# Fitting a helical minibinder to a SnoaL-like polyketide cyclase

A site that mixes hydrophobic side chains with charges and exposed backbone poses a chemical problem: a partner must cover the greasy surface without stranding polar groups away from water. The target here, a SnoaL-like polyketide cyclase from Micromonosporaceae, presented such a site to a 79-residue minibinder. Every structure and effect reported was computed by prediction, not measured.

Target sequence: MGIEDNKAIVKRAYLEGLNRRDMSIIRECFAPNYVNYFPAGEGEVHGIDDFTTVLKQFLDAFTDLTFTVEDLFAEGDKVVLRWSARGIHTGDYRGIPPTTVVPATGREISFSATDIYHVSNGQIIEEWNTMDGWDILHQMGIVRSNAHAAS

Starting binder: MEEIKEILKELIENSDDLPEVISAFIEFFKEQGRKQMPKQLKLLKEFLKKNSKKSHRKVLKEVLVNQLNQFMLFKAFKQ

The two are predicted to dock like this:
């Protein structure tokens, strides 16, 4: 069915694509002219080739980065995914979009995000992604918590 | 700006009227010149109207916090 098929595509992109670093699965799940909107940065990544470049750069900051599907909902042609990830910071971290370069700290980093996917004809054509970049930098020891400084 | 961040985070955590909170964040990000943050929130608001499950509200609250924190990060590093 359409909604369940759409949820399956998004889930496969994470569990088979990202977790295995299998770009052939990513290219099956995402349309060639896919666009990722980074709402916080107002930047856009157009096309699957550019997206896989950015994705590889992000993944290369970590060893054993593993994604978990925490919540998955669909309505019409949209899928909402909340995921969490855990890995070891072993390479250069630049963020998405990049704000600063953080060399490997060796720290275990965990974070989560919620993404919205627009699925058409069995492929993801658009994505709205927002991660908590502040929390990631805090775990790396670069910034203080974004609550209060006094703790 | 720091006081505003704390107020907004507490509003997210404690609000029983999440659609009103979403509308306030949409207006805030529009005034800050952002285009895609309001769009993401509008899409999630539509989900909330059609799917009032407790898990959907948790997801929306996380997006609000993530957007706020990411926005503050960009402000901090623009200098």
């Amino acid at each position: 069915m359409g909604i369940e098929d759409n949820k399956a595509i998004v889930k496969r992109a994470y569990l088979e694509g990202l977790n295995r670093r299998d770009m052939s699965i990513i290219r099956e799940c995402f349309a060639p002219n896919y666009v990722n909107y980074f709402p916080a940065g107002e930047g856009e990544v157009h096309g699957i080739d550019d997206f896989t470049t950015v994705l590889k750069q992000f993944l290369d900051a970590f060893t054993d980065l593993t994604f978990t599907v925490e919540d998955l909902f669909a309505e019409g042609d949209k899928v909402v995914l909340r995921w969490s990830a855990r890995g070891i910071h072993t390479g250069d971290y630049r963020g998405i979009p990049p704000t600063t370069v953080v060399p490997a700290t060796g720290r275990e980093i965990s974070f989560s995000a919620t993404d919205i996917y627009h699925v058409s004809n069995g492929q993801i054509i658009e994505e709205w992604n927002t991660m908590d970049g502040w929390d990631i930098l805090h775990q790396m020891g670069i910034v203080r918590s974004n609550a209060h400084a006094a703790s | 700006m720091e006081e505003i961040k704390e107020i907004l985070k507490e509003l997210i955590e404690n609000s029983d009227d999440l659609p009103e909170v979403i509308s306030a964040f949409i207006e805030f990000f529009k005034e800050q010149g952002r285009k895609q943050m309001p769009k993401q929130l509008k899409l999630l608001k539509e989900f909330l109207k059609k799917n009032s499950k407790k898990s959907h509200r948790k997801v929306l609250k996380e997006v609000l916090v993530n957007q706020l924190n990411q926005f503050m990060l960009f402000k901090a590093f623009k200098q």

The binder's third helix ran from target Pro39 and Trp128 across Ile116 to Glu75. Its fourth helix crossed target Phe73, Arg82 and Thr114 to reach Trp134. Each design was made from the current lead, initially this starting binder, and all changes refer to binder residues.

## E6P+Q70S+F77Q

The E6P+Q70S+F77Q variant's predicted affinity probably stayed level with the current lead's. In helix 4, Ser70 gave up target Ala40 but hydrogen-bonded to the backbone of Met131 as well as Gly133. Binder Gln77 only grazed target Leu137, where phenylalanine had rested, while Pro6 in helix 1 reached target Asn146. Gains and losses may have cancelled, and none was kept.

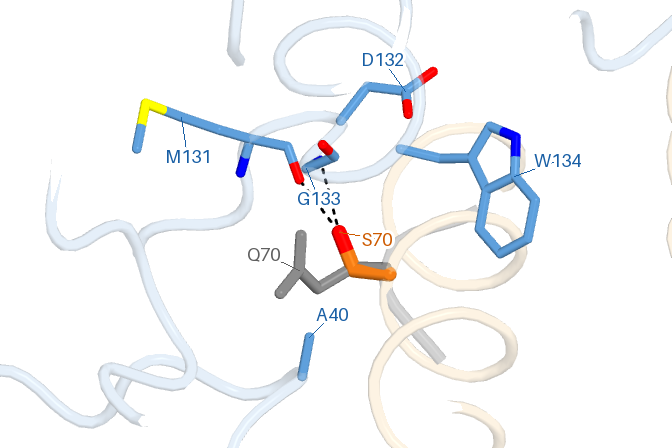
Q70S near target Ala40, Met131 and Gly133, with the old side chain gray, the new one orange and target residues blue. Here and below, any dashes link polar atoms that lie close in one sampled model; the text follows the consensus of the predictions, so the two can differ.

## E6N+Q36N+F47H

After E6N+Q36N+F47H, the binder was predicted to hold the target more loosely than the current lead did. In helix 3, the shorter Asn36 lost glutamine's hydrogen bond to target Trp128. Binder His47 bonded to target Glu75 but surrendered phenylalanine's packing against Ala74, Lys78 and Val80. Either loss could have mattered; position 6 stayed off the interface.

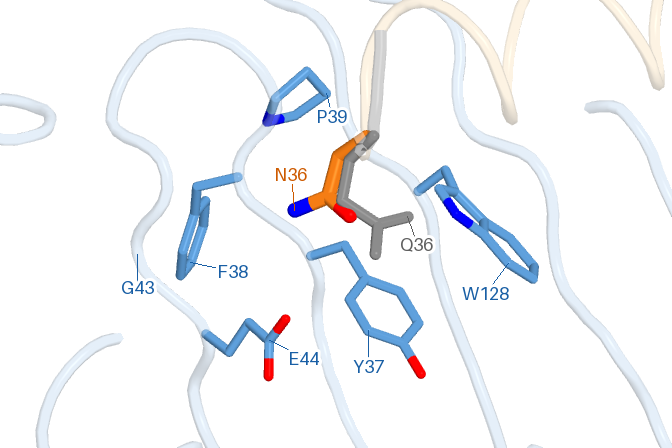
Q36N beside target Tyr37, Pro39 and Trp128.

## M37Q+F47L+M72Q

Versus the current lead, M37Q+F47L+M72Q was probably an equally good binder in the prediction. Gln37 preserved methionine's contacts with target Pro39 and Ala40, Leu47 settled against target Glu75 and Ile116, and Gln72 let go of target Trp134. The binder shifted, and leucine seemed an adequate hydrophobic substitute, but the lead was retained.

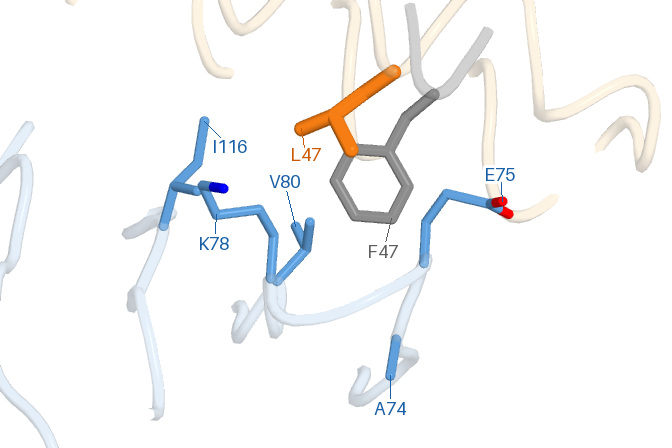
F47L among target Glu75, Val80 and Ile116.

## G33R+F47W+Q70L+L73W

The computed effect of G33R+F47W+Q70L+L73W on binding was strongly unfavorable. No reliable placement of the binder emerged, so new contacts could not explain the result. Tryptophan may have crowded the sites that held binder Phe47 and Leu73, and Leu70 lacked the amide needed to bond to target Gly133.

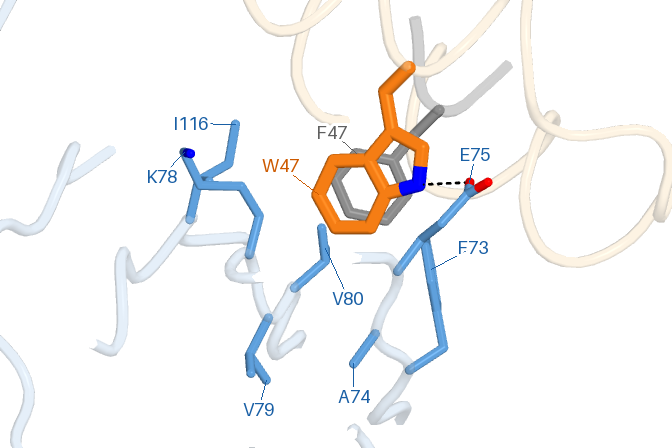
F47W with target Phe73, Glu75, Lys78 and Val80.

## L43V+K50Y+E62L+Q70P

The modelled affinity of L43V+K50Y+E62L+Q70P came out far behind the current lead's. Leu62 forfeited glutamate's salt bridge to target Arg82 and hydrogen bonds to Ser112 and Thr114. Binder Val43 lost target Trp128, Tyr50 scarcely reached target Glu75, and the binder moved. Pro70 made no lasting contact and, lacking a backbone hydrogen-bond donor, may have distorted helix 4.

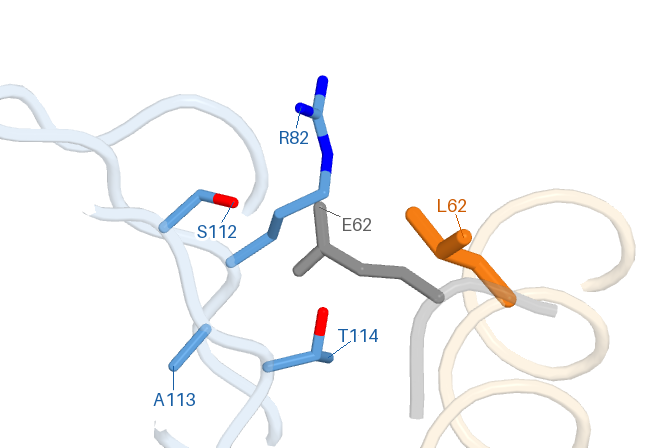
E62L facing target Arg82, Ser112 and Thr114.

## E6F+L43I+F47D

Compared with the current lead, the binder carrying E6F+L43I+F47D showed a large predicted loss of affinity. Its position on the target was too uncertain to interpret. Plausibly, Asp47 put a negative charge where a ring had lain against target Val80 and Glu75, while Ile43 altered the shape presented to target Ile116 and Trp128.

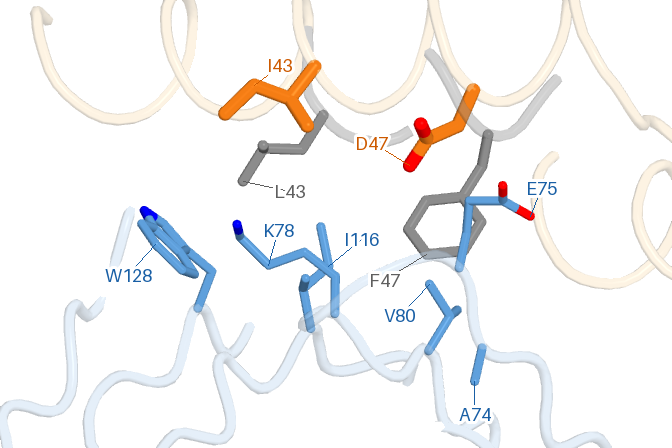
F47D+L43I laid onto the earlier design's pose, near target Glu75, Val80, Ile116 and Trp128.

## R34K+L44F+Q70H

The R34K+L44F+Q70H variant's computed affinity probably sank below the current lead's. Lys34, in the loop before helix 3, lost arginine's contact with target Glu42. The larger Phe44 retained target Ile116 but not Val80, and binder His70 lay against target Pro39 and Ala40 without the bond to Gly133. The binder shifted, perhaps to accommodate the rings.

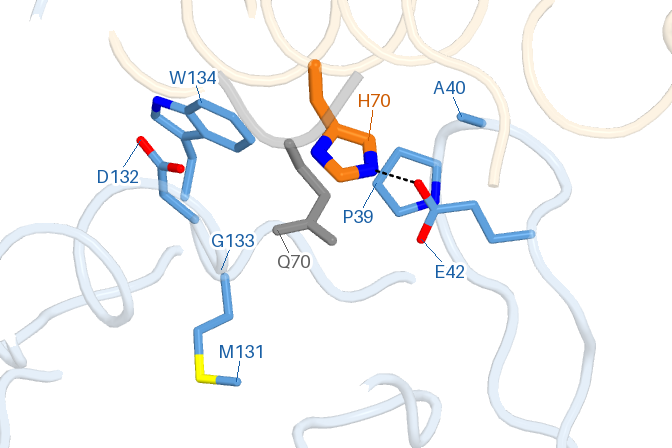
Q70H near target Pro39, Ala40 and Gly133.

## G33N+H56P+A76N

After G33N+H56P+A76N, the binder was expected to hold on far more loosely than the current lead. Pro56 still met target Phe73, as histidine had, while Asn33 and Asn76 made no persistent contacts. Helix 3 lost contacts with target Pro39 and Ile116. Proline early in helix 4 may have disturbed the arrangement of the helices, since the local contacts explained little.

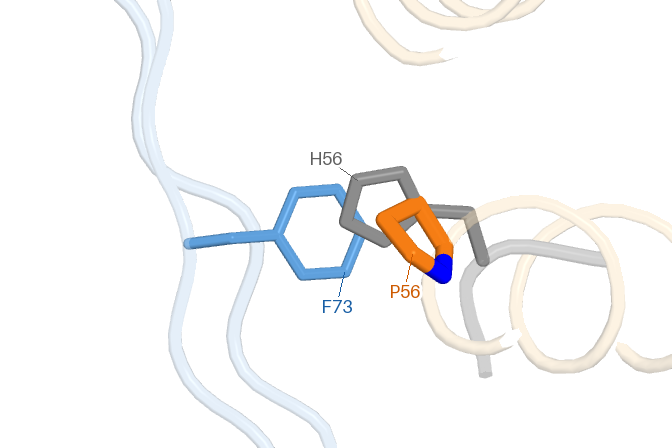
H56P beside target Phe73.

## E6D+Q36I+K39M+K50M

Versus the current lead, E6D+Q36I+K39M+K50M was probably much the weaker binder, as modelled. No trustworthy bound arrangement was found. Ile36 could not reproduce glutamine's hydrogen bond to target Trp128, and the methionines removed positive charges near target Trp128 and Glu75, but these remained only possible causes.

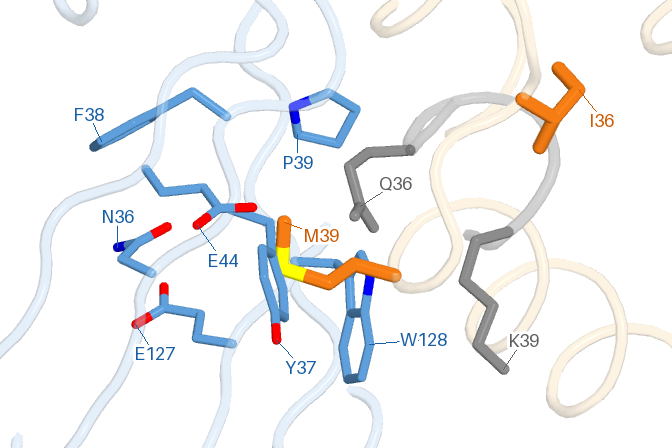
K39M+Q36I laid onto the earlier design's pose, near target Tyr37, Pro39 and Trp128.

## K39W+L43M+S55W

For K39W+L43M+S55W, the predicted effect on binding was strongly unfavorable. Trp39 kept target Trp128 as a partner, Met43 added target Lys78 to leucine's contacts, and Trp55 covered target Asp71 as well as Phe73. Elsewhere, helix 3 lost packing against target Pro39 and part of its hold on Ile116, suggesting that added bulk spoiled the neighbors' fit.

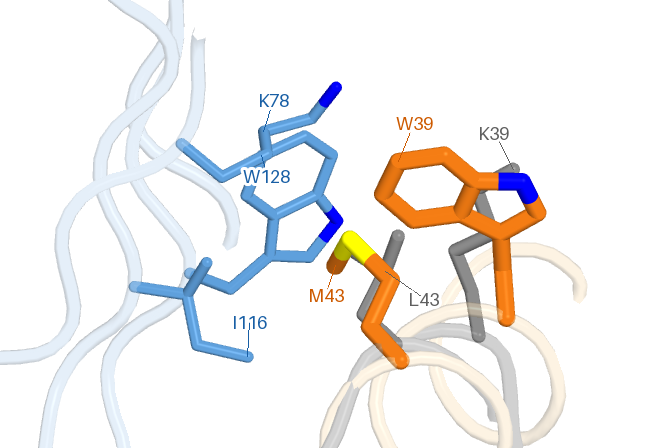
L43M+K39W against target Lys78, Ile116 and Trp128.

## S55Y+E62T+L73I

The computed affinity of S55Y+E62T+L73I came out even with the current lead's, and the lead stood. Thr62 exchanged glutamate's polar network for packing against target Ala113 and Thr114. Binder Tyr55 gained target Asp71, and Ile73 lost target Leu137. The salt bridge to target Arg82 thus appeared dispensable in this combination.

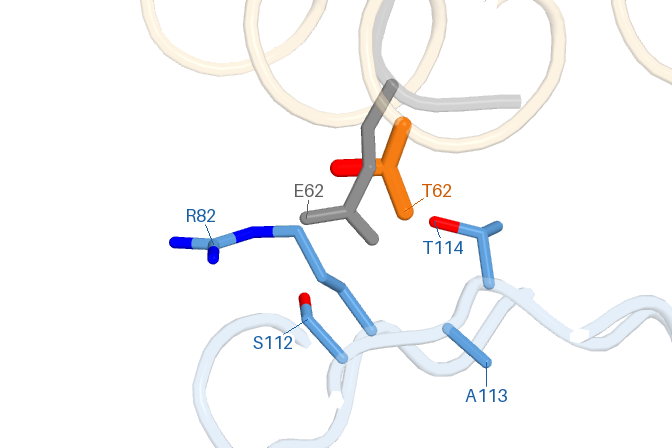
E62T facing target Arg82, Ala113 and Thr114.

## K9S+R34D+S55W+F74W

Compared with the current lead, the binder carrying K9S+R34D+S55W+F74W showed a modelled loss of affinity. Asp34 left target Glu42 to bond with the backbone of Ala40 and Gly41. Binder Trp74 spread over that loop, which phenylalanine had only brushed, and Ser9 lay clear. Although Trp55 met target Phe73, binder His56 and Val59 lost it, which may have outweighed the additions.

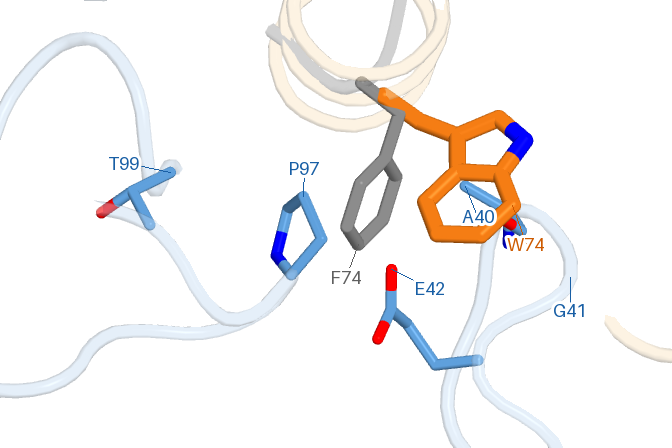
F74W beside target Ala40, Gly41, Glu42 and Pro97.

## K9L+R34Q+F47Y

The K9L+R34Q+F47Y variant's predicted affinity probably stayed level with the current lead's, and the changes were not kept. Tyr47 lay against target Phe73 and Glu75, leaving Ala74, Lys78 and Val80. Binder Gln34 released target Glu42, and Leu9 made no contact. Tyrosine, like leucine, seemed tolerable at position 47.

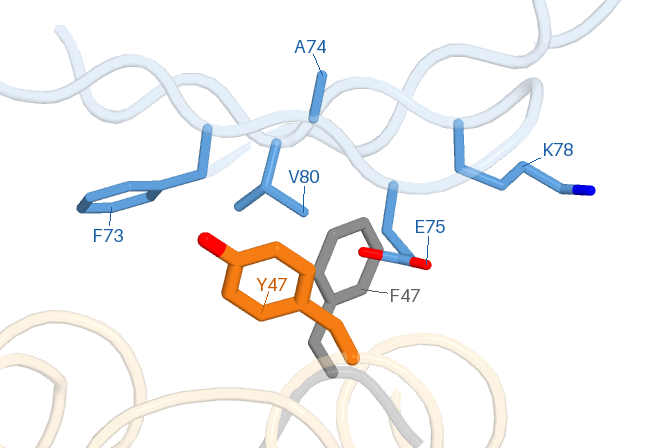
F47Y among target Phe73, Glu75 and Val80.

## E6D+R34Y+E62Y+N69R

After E6D+R34Y+E62Y+N69R, the binder was predicted to hold on about as tightly as the current lead, which remained in place. Tyr62 lay against target Arg82 and Thr114 without glutamate's polar bonds, while binder Arg69 replaced asparagine's hydrogen bonds with a salt bridge to target Asp132, possibly in compensation. Tyr34 preserved contact with target Glu42, and Asp6 stayed clear.

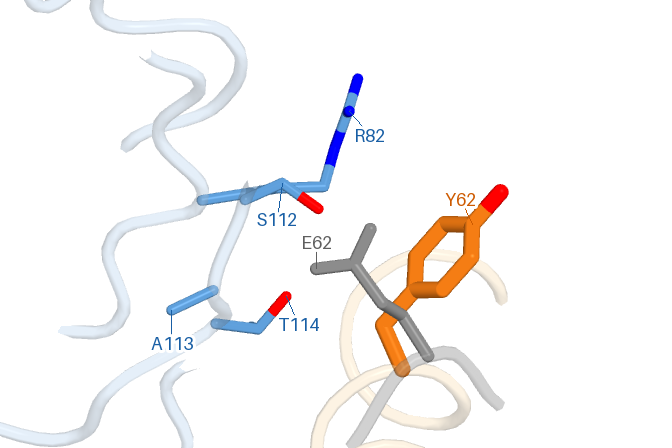
E62Y facing target Arg82, Ser112 and Thr114.

## K9I+N66K+Q67L

Versus the current lead, K9I+N66K+Q67L was probably the stronger binder in the prediction. In the middle of helix 4, Asn66 had rested against target Met131 and Asp132; the longer lysine instead hydrogen-bonded to the backbone of target Ser112. Leu67 gave up glutamine's contact with target Thr130, and Ile9 lay off the interface.

The binder resettled, bringing Leu60 onto target Phe73, Leu43 onto target Lys78 and Arg34 to the backbone of target Ala40. Binder Gln40, meanwhile, lost target Ile116 and its bond to Thr130. The benefit may have come from the new seating as a whole, and no single change could be credited. All three were carried forward in the new lead.

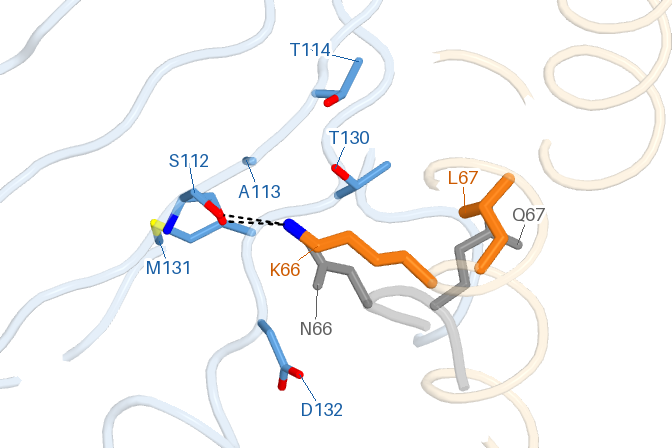
N66K+Q67L near target Ser112, Thr130, Met131 and Asp132.

## R34K+V59W+V63H+L73V

The computed effect of R34K+V59W+V63H+L73V on binding was strongly unfavorable. Lys34 lost arginine's salt bridge to target Glu42 and its bonds to the backbone of Pro39 and Ala40. Binder Val73 still met target Trp134. Trp59 and His63 reached more of the surface around target Thr114 than the valines had, but the binder shifted and Leu60 left target Phe73, suggesting too little room for rings.

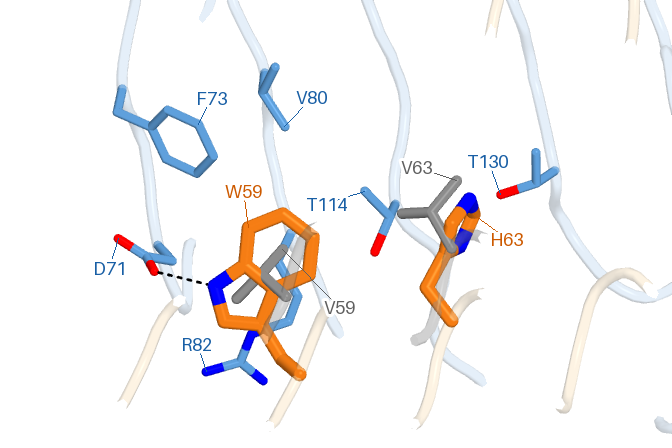
V59W+V63H over target Phe73, Arg82, Thr114 and Thr130.

## R34M+F47I+N51S

The predicted affinity of R34M+F47I+N51S came out behind the current lead's. Met34 touched target Glu42 but could not supply arginine's polar bonds, and Ser51, in the loop after helix 3, lost asparagine's hydrogen bond to target Glu75. Ile47 met target Glu75 and Ile116, abandoning the rest of phenylalanine's patch. Each loss could have contributed.

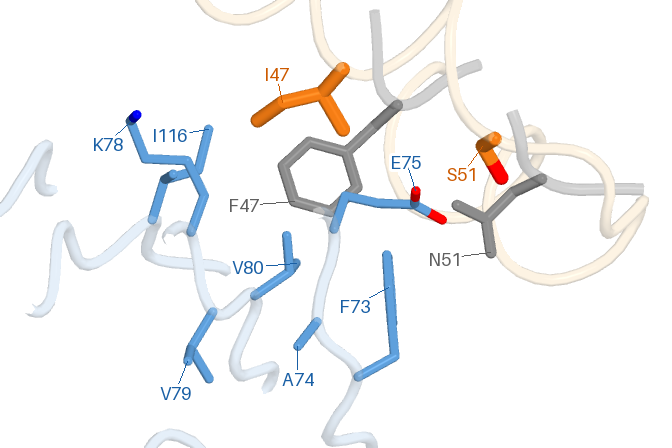
F47I+N51S near target Phe73, Glu75, Val80 and Ile116.

## Q40L+H56N+F74Y+F77L

Compared with the current lead, the binder carrying Q40L+H56N+F74Y+F77L showed a predicted gain in affinity. Leu40 in helix 3 kept glutamine's contacts with target Pro39 and Trp128 and added Ile116. Because binder Gln40 had already lost its hydrogen bonds, a nonpolar side chain plausibly suited this hydrophobic spot better than an unpaired amide.

Binder Asn56, Tyr74 and Leu77 retained target Phe73, Gly41 and Trp134, respectively, and binder Lys66 gained a bond to the backbone of target Thr130. The contributions were not separated, and all four changes passed into the new lead.

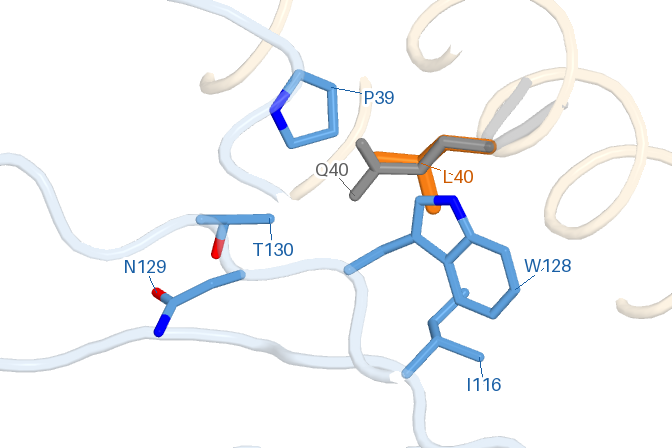
Q40L among target Pro39, Ile116 and Trp128.

## Q36K+V63I+Q70E

The Q36K+V63I+Q70E variant's modelled affinity probably sank below the current lead's. Lys36 traded the hydrogen bond to target Trp128 for a salt bridge to Glu44, while binder Ile63 kept valine's partners. Glu70 lost glutamine's bond to the backbone of target Thr130 and put a negative charge beside Asp132, a likely source of repulsion.

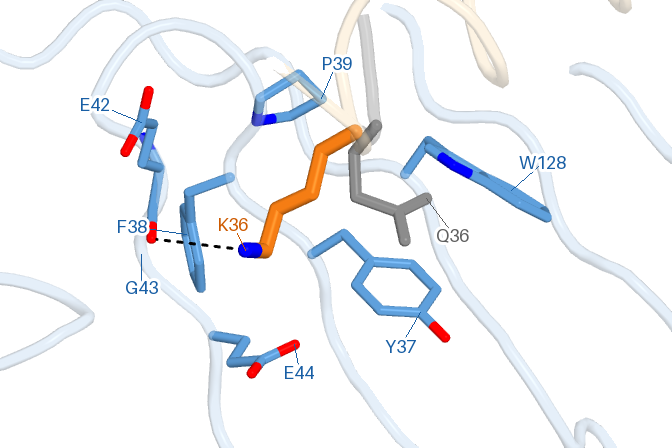
Q36K near target Glu42, Glu44 and Trp128.

## The resulting binder

The best design overall carried K9I+Q40L+H56N+N66K+Q67L+F74Y+F77L. It was predicted to bind far better than the starting design, with a confidently modelled interface.

Final sequence: MEEIKEILIELIENSDDLPEVISAFIEFFKEQGRKQMPKLLKLLKEFLKKNSKKSNRKVLKEVLVKLLNQFMLYKALKQ

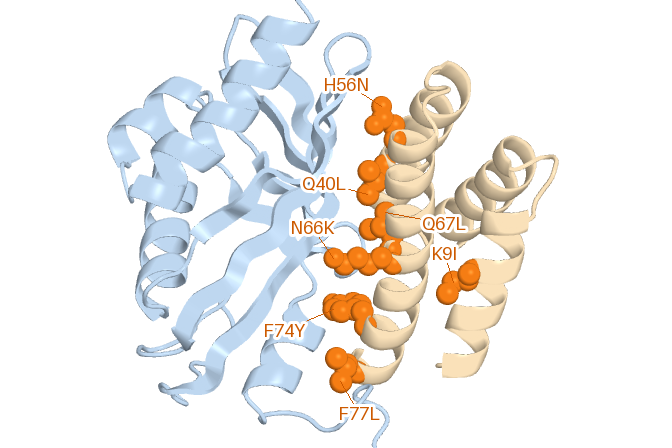
The final complex, with the target pale blue, the binder pale orange and side chains that differ from the start as orange spheres.

## What the target asked of a binder

The predictions favored a nonpolar stripe on helix 3: Leu40, Leu43 and Leu44 around target Ile116, and Phe47 against target Phe73 and Val80. Leucine or tyrosine appeared tolerable at position 47. On helix 4 they favored compact Val59 and Val63 over the target's strands, Leu60 against target Phe73, and leucines at 73 and 77 against target Trp134.

The favored polar residues often addressed backbone: Arg34 at target Pro39 and Ala40, Lys66 at target Ser112 and Thr130, and Gln70 at target Thr130. Binder Gln36 and Asn51 added bonds to target Trp128 and Glu75, respectively, whereas a salt bridge from position 62 seemed optional.

Because changes came in groups, the cautions remained inferences. Every design replacing binder Gln36 or Leu43 fared worse. The predictions also disfavored designs with proline in helix 4, aspartate or histidine at 47, an acid at 70, or bulky rings at 59 and 63. They favored side chains that matched the space and polarity available over larger ones that merely touched more of the target.